The target is a PilZ domain-containing protein from Nitrospirota: MRQTKESRHSQGQHSRDSIERRKRGRTIVSFGLMYSGFNGEDVLIGDGTVVDLSEGGIGIRGNCPVQVGTELTLFLYLPDEEDPLFILEATVAWSVGSLFGVALKNLSLPEGDRMRLFLHTQSIGQA

The starting design is a 67-residue minibinder: NPEIERLEAKAERLVARQQEIAKASKKSKSKGEKKRLKMEFQATFYRYSVAMRRLREVEAEAARANQ

Backbone model:
Amino acid sequence: MRQTKESRHSQGQHSRDSIERRKRGRTIVSFGLMYSGFNGEDVLIGDGTVVDLSEGGIGIRGNCPVQVGTELTLFLYLPDEEDPLFILEATVAWSVGSLFGVALKNLSLPEGDRMRLFLHTQSIGQA
Amino acid sequence: NPEIERLEAKAERLVARQQEIAKASKKSKSKGEKKRLKMEFQATFYRYSVAMRRLREVEAEAARANQ
């Protein structure tokens, strides 16, 4: 009878990347979102996947290109069996191809509390 | 499925409304009006997002019923 634990080296690479991102204060995640920007005449309505998350920022793989400095509103489908989280203001801090990051500077207390609770739950569940 | 068709039509109307709001904001020369329109844009996006969430729920329920 043969053991099926032959993919240990692949697991090591993913674990190292996760550790490096956690050291920078970011949690690796994978859940859906929608986002919209109101930038003069350019209407931006897109969706995508949140790939990392912290209290101060969100990493996103999106289906609609964004420019640095664009102000977005976000609708996050948090995978915690609660209602989606609506974030009124996020600013695009960087953009490379389909990936971009937003800064969260003006979170309301409820938005921030919900984010902190989710991040705490992710830390426990992944431990 | 009539619920799916209804939600799709609602989502389409809300996208069109967001585009109308953006056009109105571009034509406006009032900074106060532009701010008001930005708030309306955000509210319309919220309603769109809720409709799309509901649409996904109904589609998932239909998929489970076929199992």

The binder lays two helices across a site made mostly of β-strands. Helix 1 meets target F38, E41 and I45. Helix 2 sets its aromatic residues F41, F45, Y46 and Y48 against a largely hydrophobic surface that includes target M34, F38, V43, F75 and F86.

All structures and effects on binding here are computed predictions, not measurements. Each candidate is made from, and compared with, the best design so far, called the parent sequence.

## Candidate 1: Y46E

Binder Y46, on helix 2, rests against target F75 and F86. Changing it to glutamate is predicted to destabilize the complex greatly. No reliable pose remains, probably because a charged carboxylate is a poor partner for two phenyl rings.

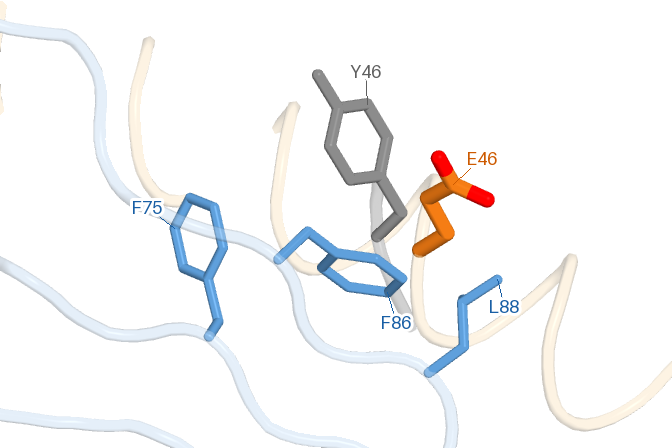
Y46E beside target F75, F86 and L88, with the old side chain gray, the new one orange and target residues blue. In every panel, a dashed line is a polar contact in that particular model; only those that persist from model to model count as bonds in the text.

## Candidate 2: A22G, F41M, Y48F

Binder A22 touches target F38, binder F41 covers target S36, G37, F38 and V43, and binder Y48 meets target M34. Together the changes are predicted to destabilize the complex. F48 keeps M34 and adds target I45, but G22 only grazes F38, and M41 only grazes V43. Lost packing around F38 is a plausible cause, though no change is isolated.

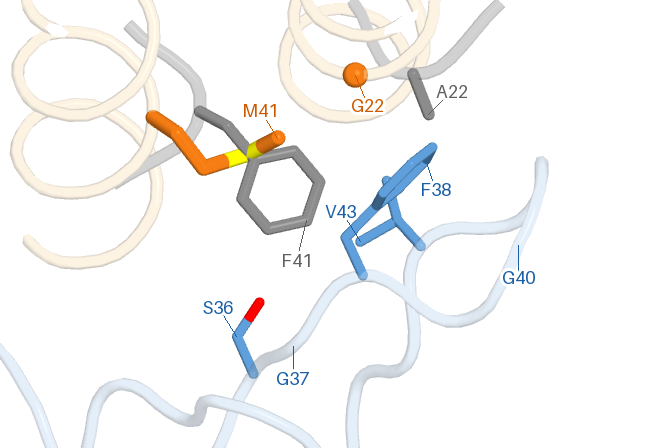
F41M and A22G with target S36, G37, F38, G40 and V43.

## Candidate 3: Y46I

Isoleucine replaces the binder tyrosine lying against target F75 and F86. The complex is predicted to be destabilized. I46 reaches only F86, and although binder S49 gains contact with F86, binder F45 loses it and V50 loses F75. Hydrophobicity alone seems insufficient without the ring's reach.

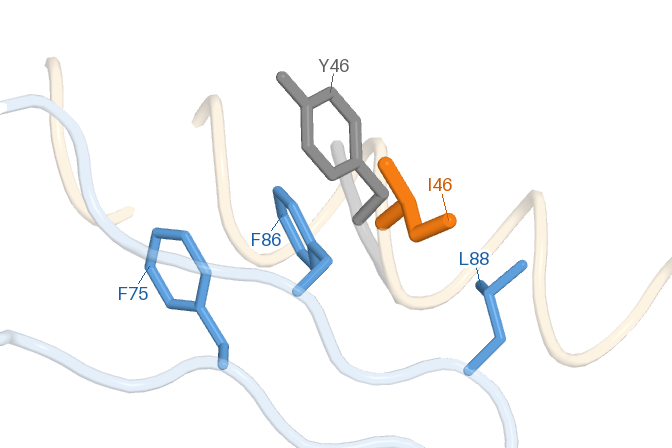
Y46I with target F75, F86 and L88.

## Candidate 4: F41D

Binder F41 lies over target S36, G37, F38 and V43. Aspartate here is predicted to destabilize the complex, and the binder's placement becomes uncertain. Glycine leaves room on a strand for a flat ring, space that a short, charged group probably fills poorly.

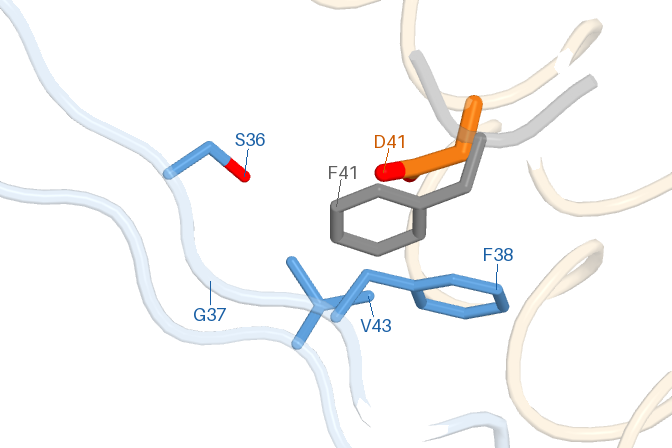
F41D with target S36, G37, F38 and V43.

## Candidate 5: I21T

Binder I21, on helix 1, only brushes target F38. The change to threonine is predicted to destabilize the complex severely, leaving no dependable pose. So slight a contact does not explain this; the isoleucine may support the binder's own fold.

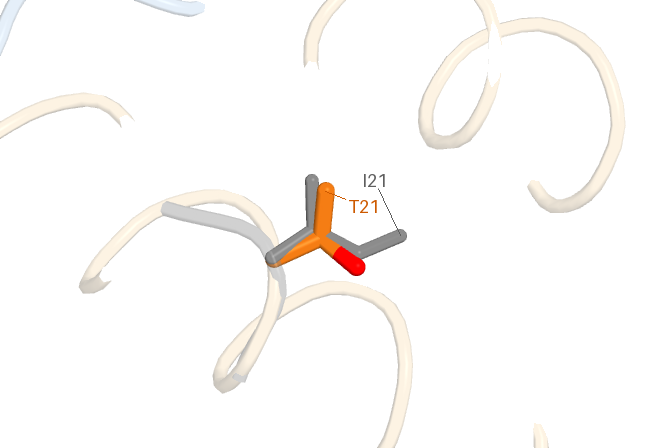
I21T laid onto the parent sequence's pose, with no target residue close enough to draw.

## Candidate 6: M52V

Binder M52, on helix 2, sits against target M34. Valine is predicted to stabilize the complex greatly, and M52V enters the parent sequence. V52 still touches M34, while binder K26 loses its salt bridge to target E41 and binder R56 its hydrogen bond to target Y77. These contacts do not explain the gain, but a compact, less flexible side chain may seat more easily.

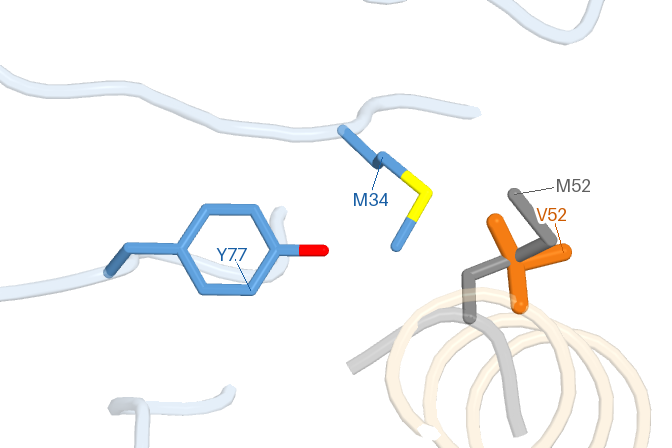
M52V with target M34 and Y77.

## Candidate 7: E20R

Binder E20, on helix 1, has no lasting contact with the target. Reversing its charge is predicted to leave stability about the same. R20 also stays clear of the target, which probably explains the indifference, and the parent sequence stands.

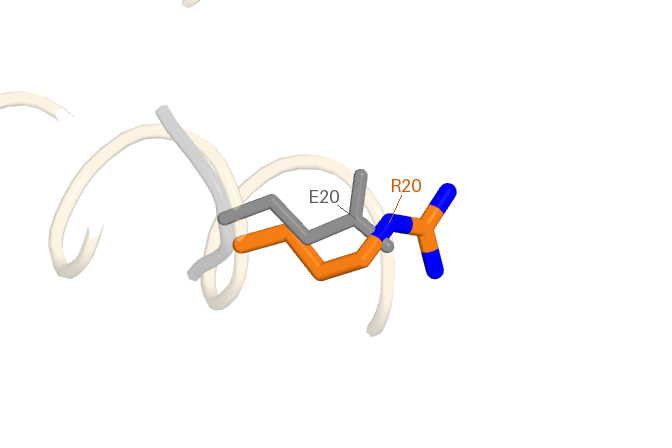
E20R, with no target residue near enough to draw.

## Candidate 8: A22D, F45Y, R53K

Binder A22 touches target F38, and binder R53 meets target Y77 and P84. Between them, binder F45 spans target M34 to S36, T73 to F75, and F86. The combination is predicted to destabilize the complex sharply, and no clear pose emerges. Burying a carboxylate at 22 or a hydroxyl at 45 could be costly, but the three effects cannot be separated.

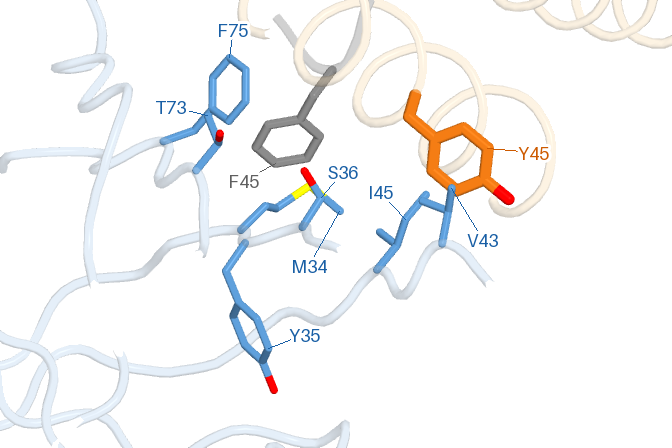
F45Y with target M34, Y35, S36, V43, I45, T73 and F75.

## Candidate 9: E20R, S25H, A62V

Binder S25, on helix 1, touches target F38, while binder E20 and A62 make no persistent target contact. This set is predicted to stabilize the complex, and all three changes are carried forward. Of the new residues, only H25 meets the target, again at F38. Its ring may offer more surface than serine, and E20R alone is neutral, but neither S25H nor A62V is tested separately.

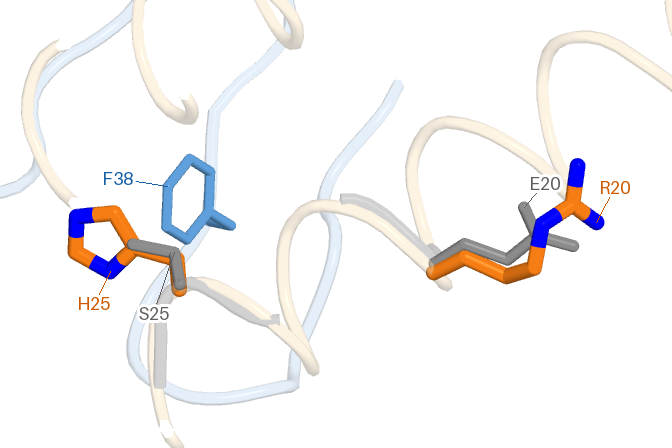
S25H and E20R with target F38.

## Candidate 10: Q42I

Binder Q42, on helix 2, contacts target T73 and L88 and hydrogen-bonds to the L88 backbone. Isoleucine is predicted to destabilize the complex strongly. I42 touches target F86 instead, and binder F45 and V50 lose target L74 and F75, respectively. The likely problem is that a branched hydrocarbon cannot supply the hydrogen bond.

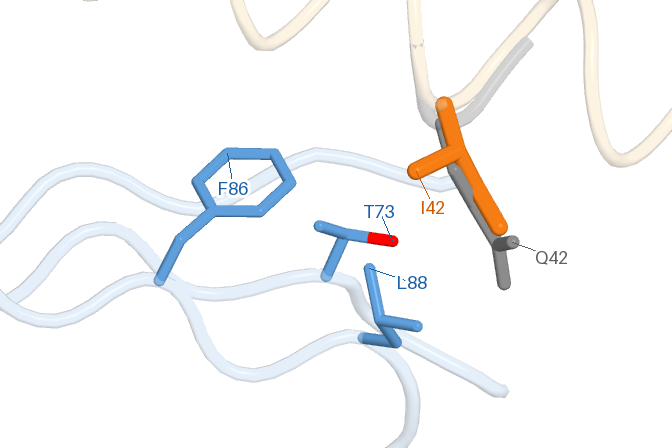
Q42I with target T73, F86 and L88.

## Candidate 11: K38R

Binder K38, on helix 2, forms salt bridges with target E71 and E89. A large destabilization is predicted for arginine. R38 makes neither bridge and lies against target F38, while binder F45 loses target L74. The charge is unchanged, so the geometry of the charged group probably matters.

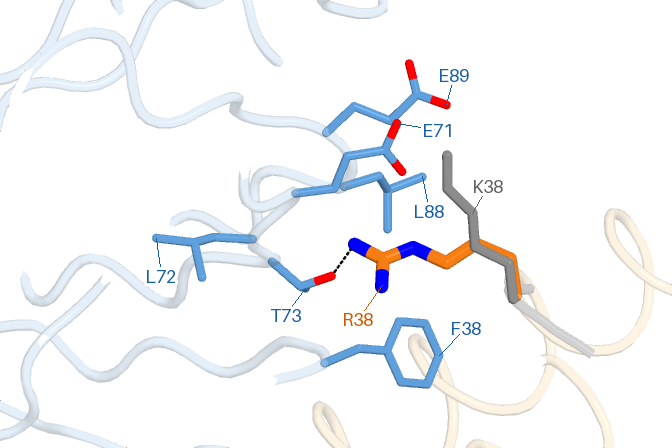
K38R with target F38, E71, L72, T73, L88 and E89.

## Candidate 12: A22L

Binder A22 nestles against target F38 and E41. Leucine is predicted to destabilize the complex greatly, with no trustworthy pose. Its branched bulk may not fit where helix 1 approaches the target's loop.

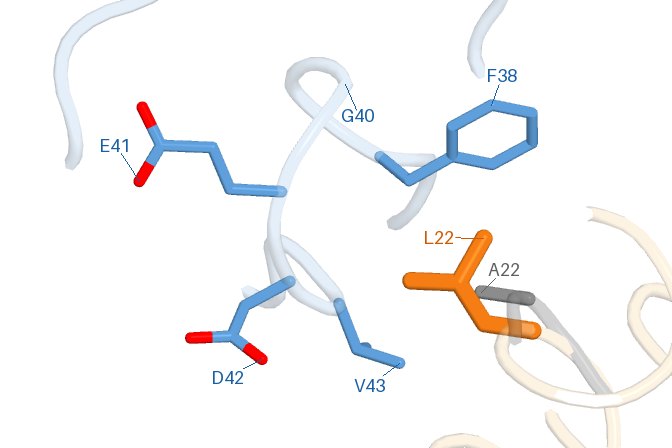
A22L with target F38, G40, E41, D42 and V43.

## Candidate 13: S49A

Binder S49, on helix 2, faces target F75. Removing its hydroxyl is predicted to stabilize the complex, so S49A joins the parent sequence. A49 keeps the same contact. A methyl group probably suits the nonpolar ring better, and alanine also favors helices.

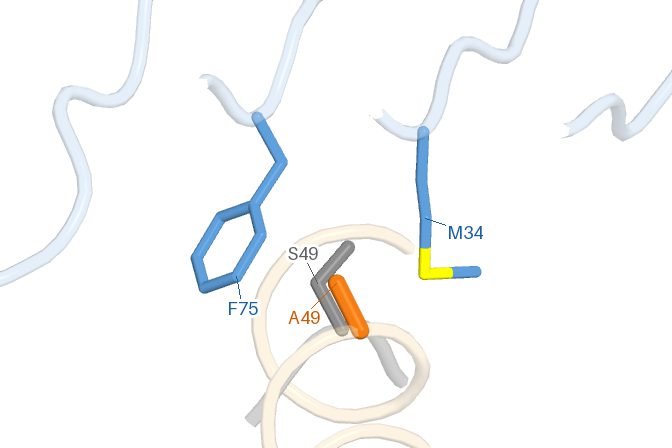
S49A with target M34 and F75.

## Candidate 14: Q42K

Binder Q42 touches target L88 and hydrogen-bonds to its backbone. With lysine, predicted stability is essentially unchanged, and the parent sequence stays. K42 preserves both interactions, touches target T73 and forms a salt bridge with target E71, while binder K38 loses its bridge to target E89. Gain and loss may cancel, and the contrast with isoleucine suggests that this position needs a hydrogen-bond donor.

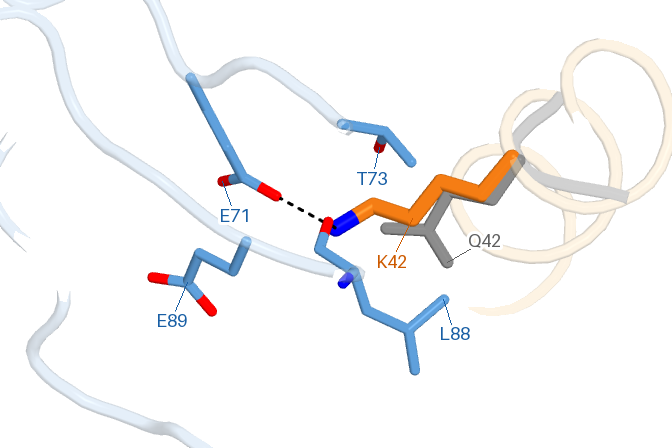
Q42K with target E71, T73, L88 and E89.

## Candidate 15: A22R, K23R, K38Y

Binder A22 contacts target F38 and E41, binder K23 also touches E41, and binder K38 pairs with target E89. These changes are predicted to destabilize the complex. R22 reaches target F38, D42 and V43 and hydrogen-bonds to the G40 backbone, so a long, flexible residue can find room. However, R23 leaves the target, and Y38 trades the salt bridge for contact with target F38. Losing the acidic partners may outweigh the gains, though no single change can be blamed.

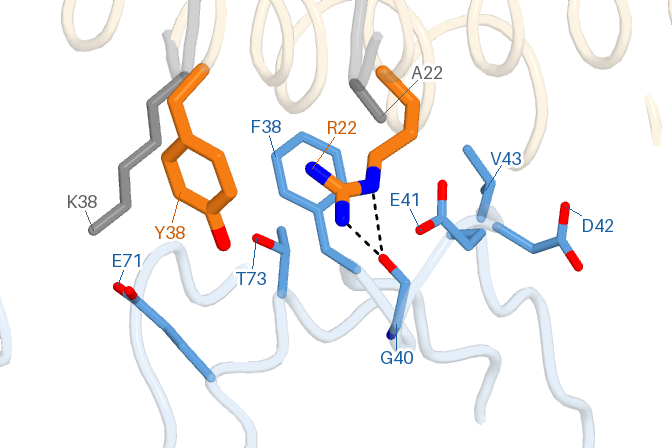
A22R and K38Y with target F38, G40, E41, D42, V43, E71 and T73.

## Candidate 16: Q19V

Binder Q19, on helix 1, leans on target V43. Valine is predicted to destabilize the complex heavily. V19 retains that contact, but binder A22 loses target E41 and binder K38 loses its bridge to target E89. A β-branched residue here may shift the binder's seating.

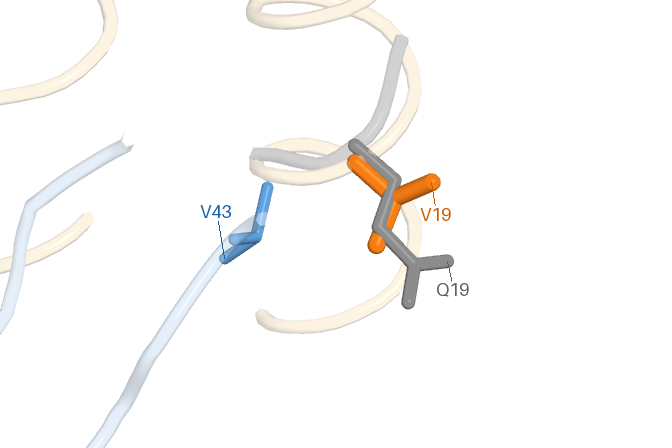
Q19V with target V43.

## Candidate 17: Y48W

Binder Y48 lies against target M34 and I45. With tryptophan, the complex is predicted to be strongly destabilized. W48 keeps both partners, while binder A22 loses target E41. The contacts explain little, though the larger ring might tilt the binder.

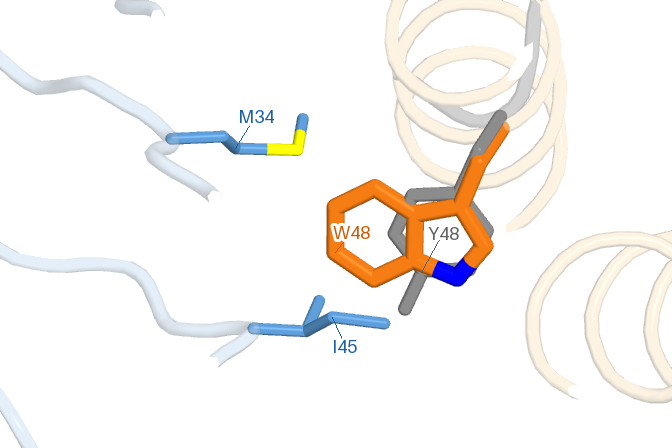
Y48W with target M34 and I45.

## Candidate 18: Y46R

Binder Y46 still spans target F75 and F86. Arginine is predicted to destabilize the complex greatly. R46 holds only F86. Alongside glutamate and isoleucine, this suggests that the patch prefers an aromatic ring and tolerates charge least.

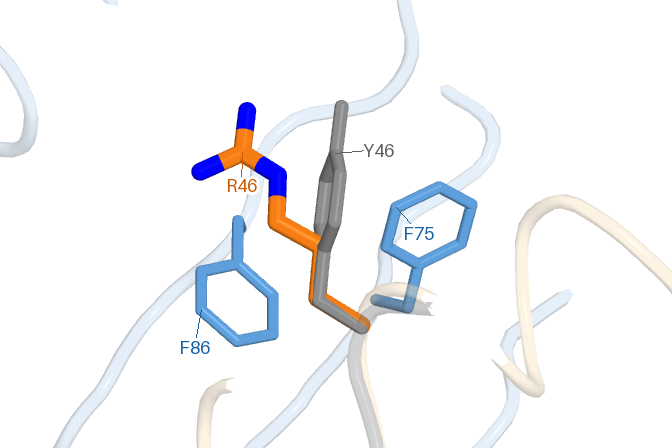
Y46R with target F75 and F86.

## The final design and the target's preferences

Candidate 13 is the best overall. It carries E20R, S25H, S49A, M52V and A62V, which together are predicted to stabilize the complex greatly relative to the start.

Its sequence is: NPEIERLEAKAERLVARQQRIAKAHKKSKSKGEKKRLKMEFQATFYRYAVAVRRLREVEAEVARANQ

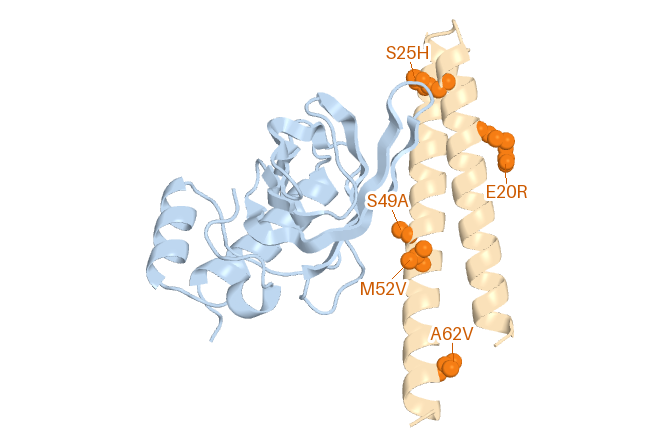
The final complex, with the target pale blue, the binder pale orange and side chains that differ from the start as orange spheres.

The predictions favor an aromatic core on binder helix 2: F41 over target G37 and F38, F45 across the central strands, and Y46 against target F75 and F86. Beside it they favor small nonpolar residues, with A49 on target F75 and V52 on target M34. At the rim, they prefer lysine at binder position 38, near the target's glutamates, and glutamine or lysine at 42 to bond with the target's L88 backbone. On helix 1, they favor keeping Q19, I21 and A22, with H25 a plausible partner for target F38.

The changes predicted to be worth avoiding are charge at binder position 41 or 46, loss of the ring at 46, leucine at 22, arginine at 38, isoleucine at 42 and tryptophan at 48. Even on this hydrophobic site, fit appears to matter more than added hydrophobic bulk.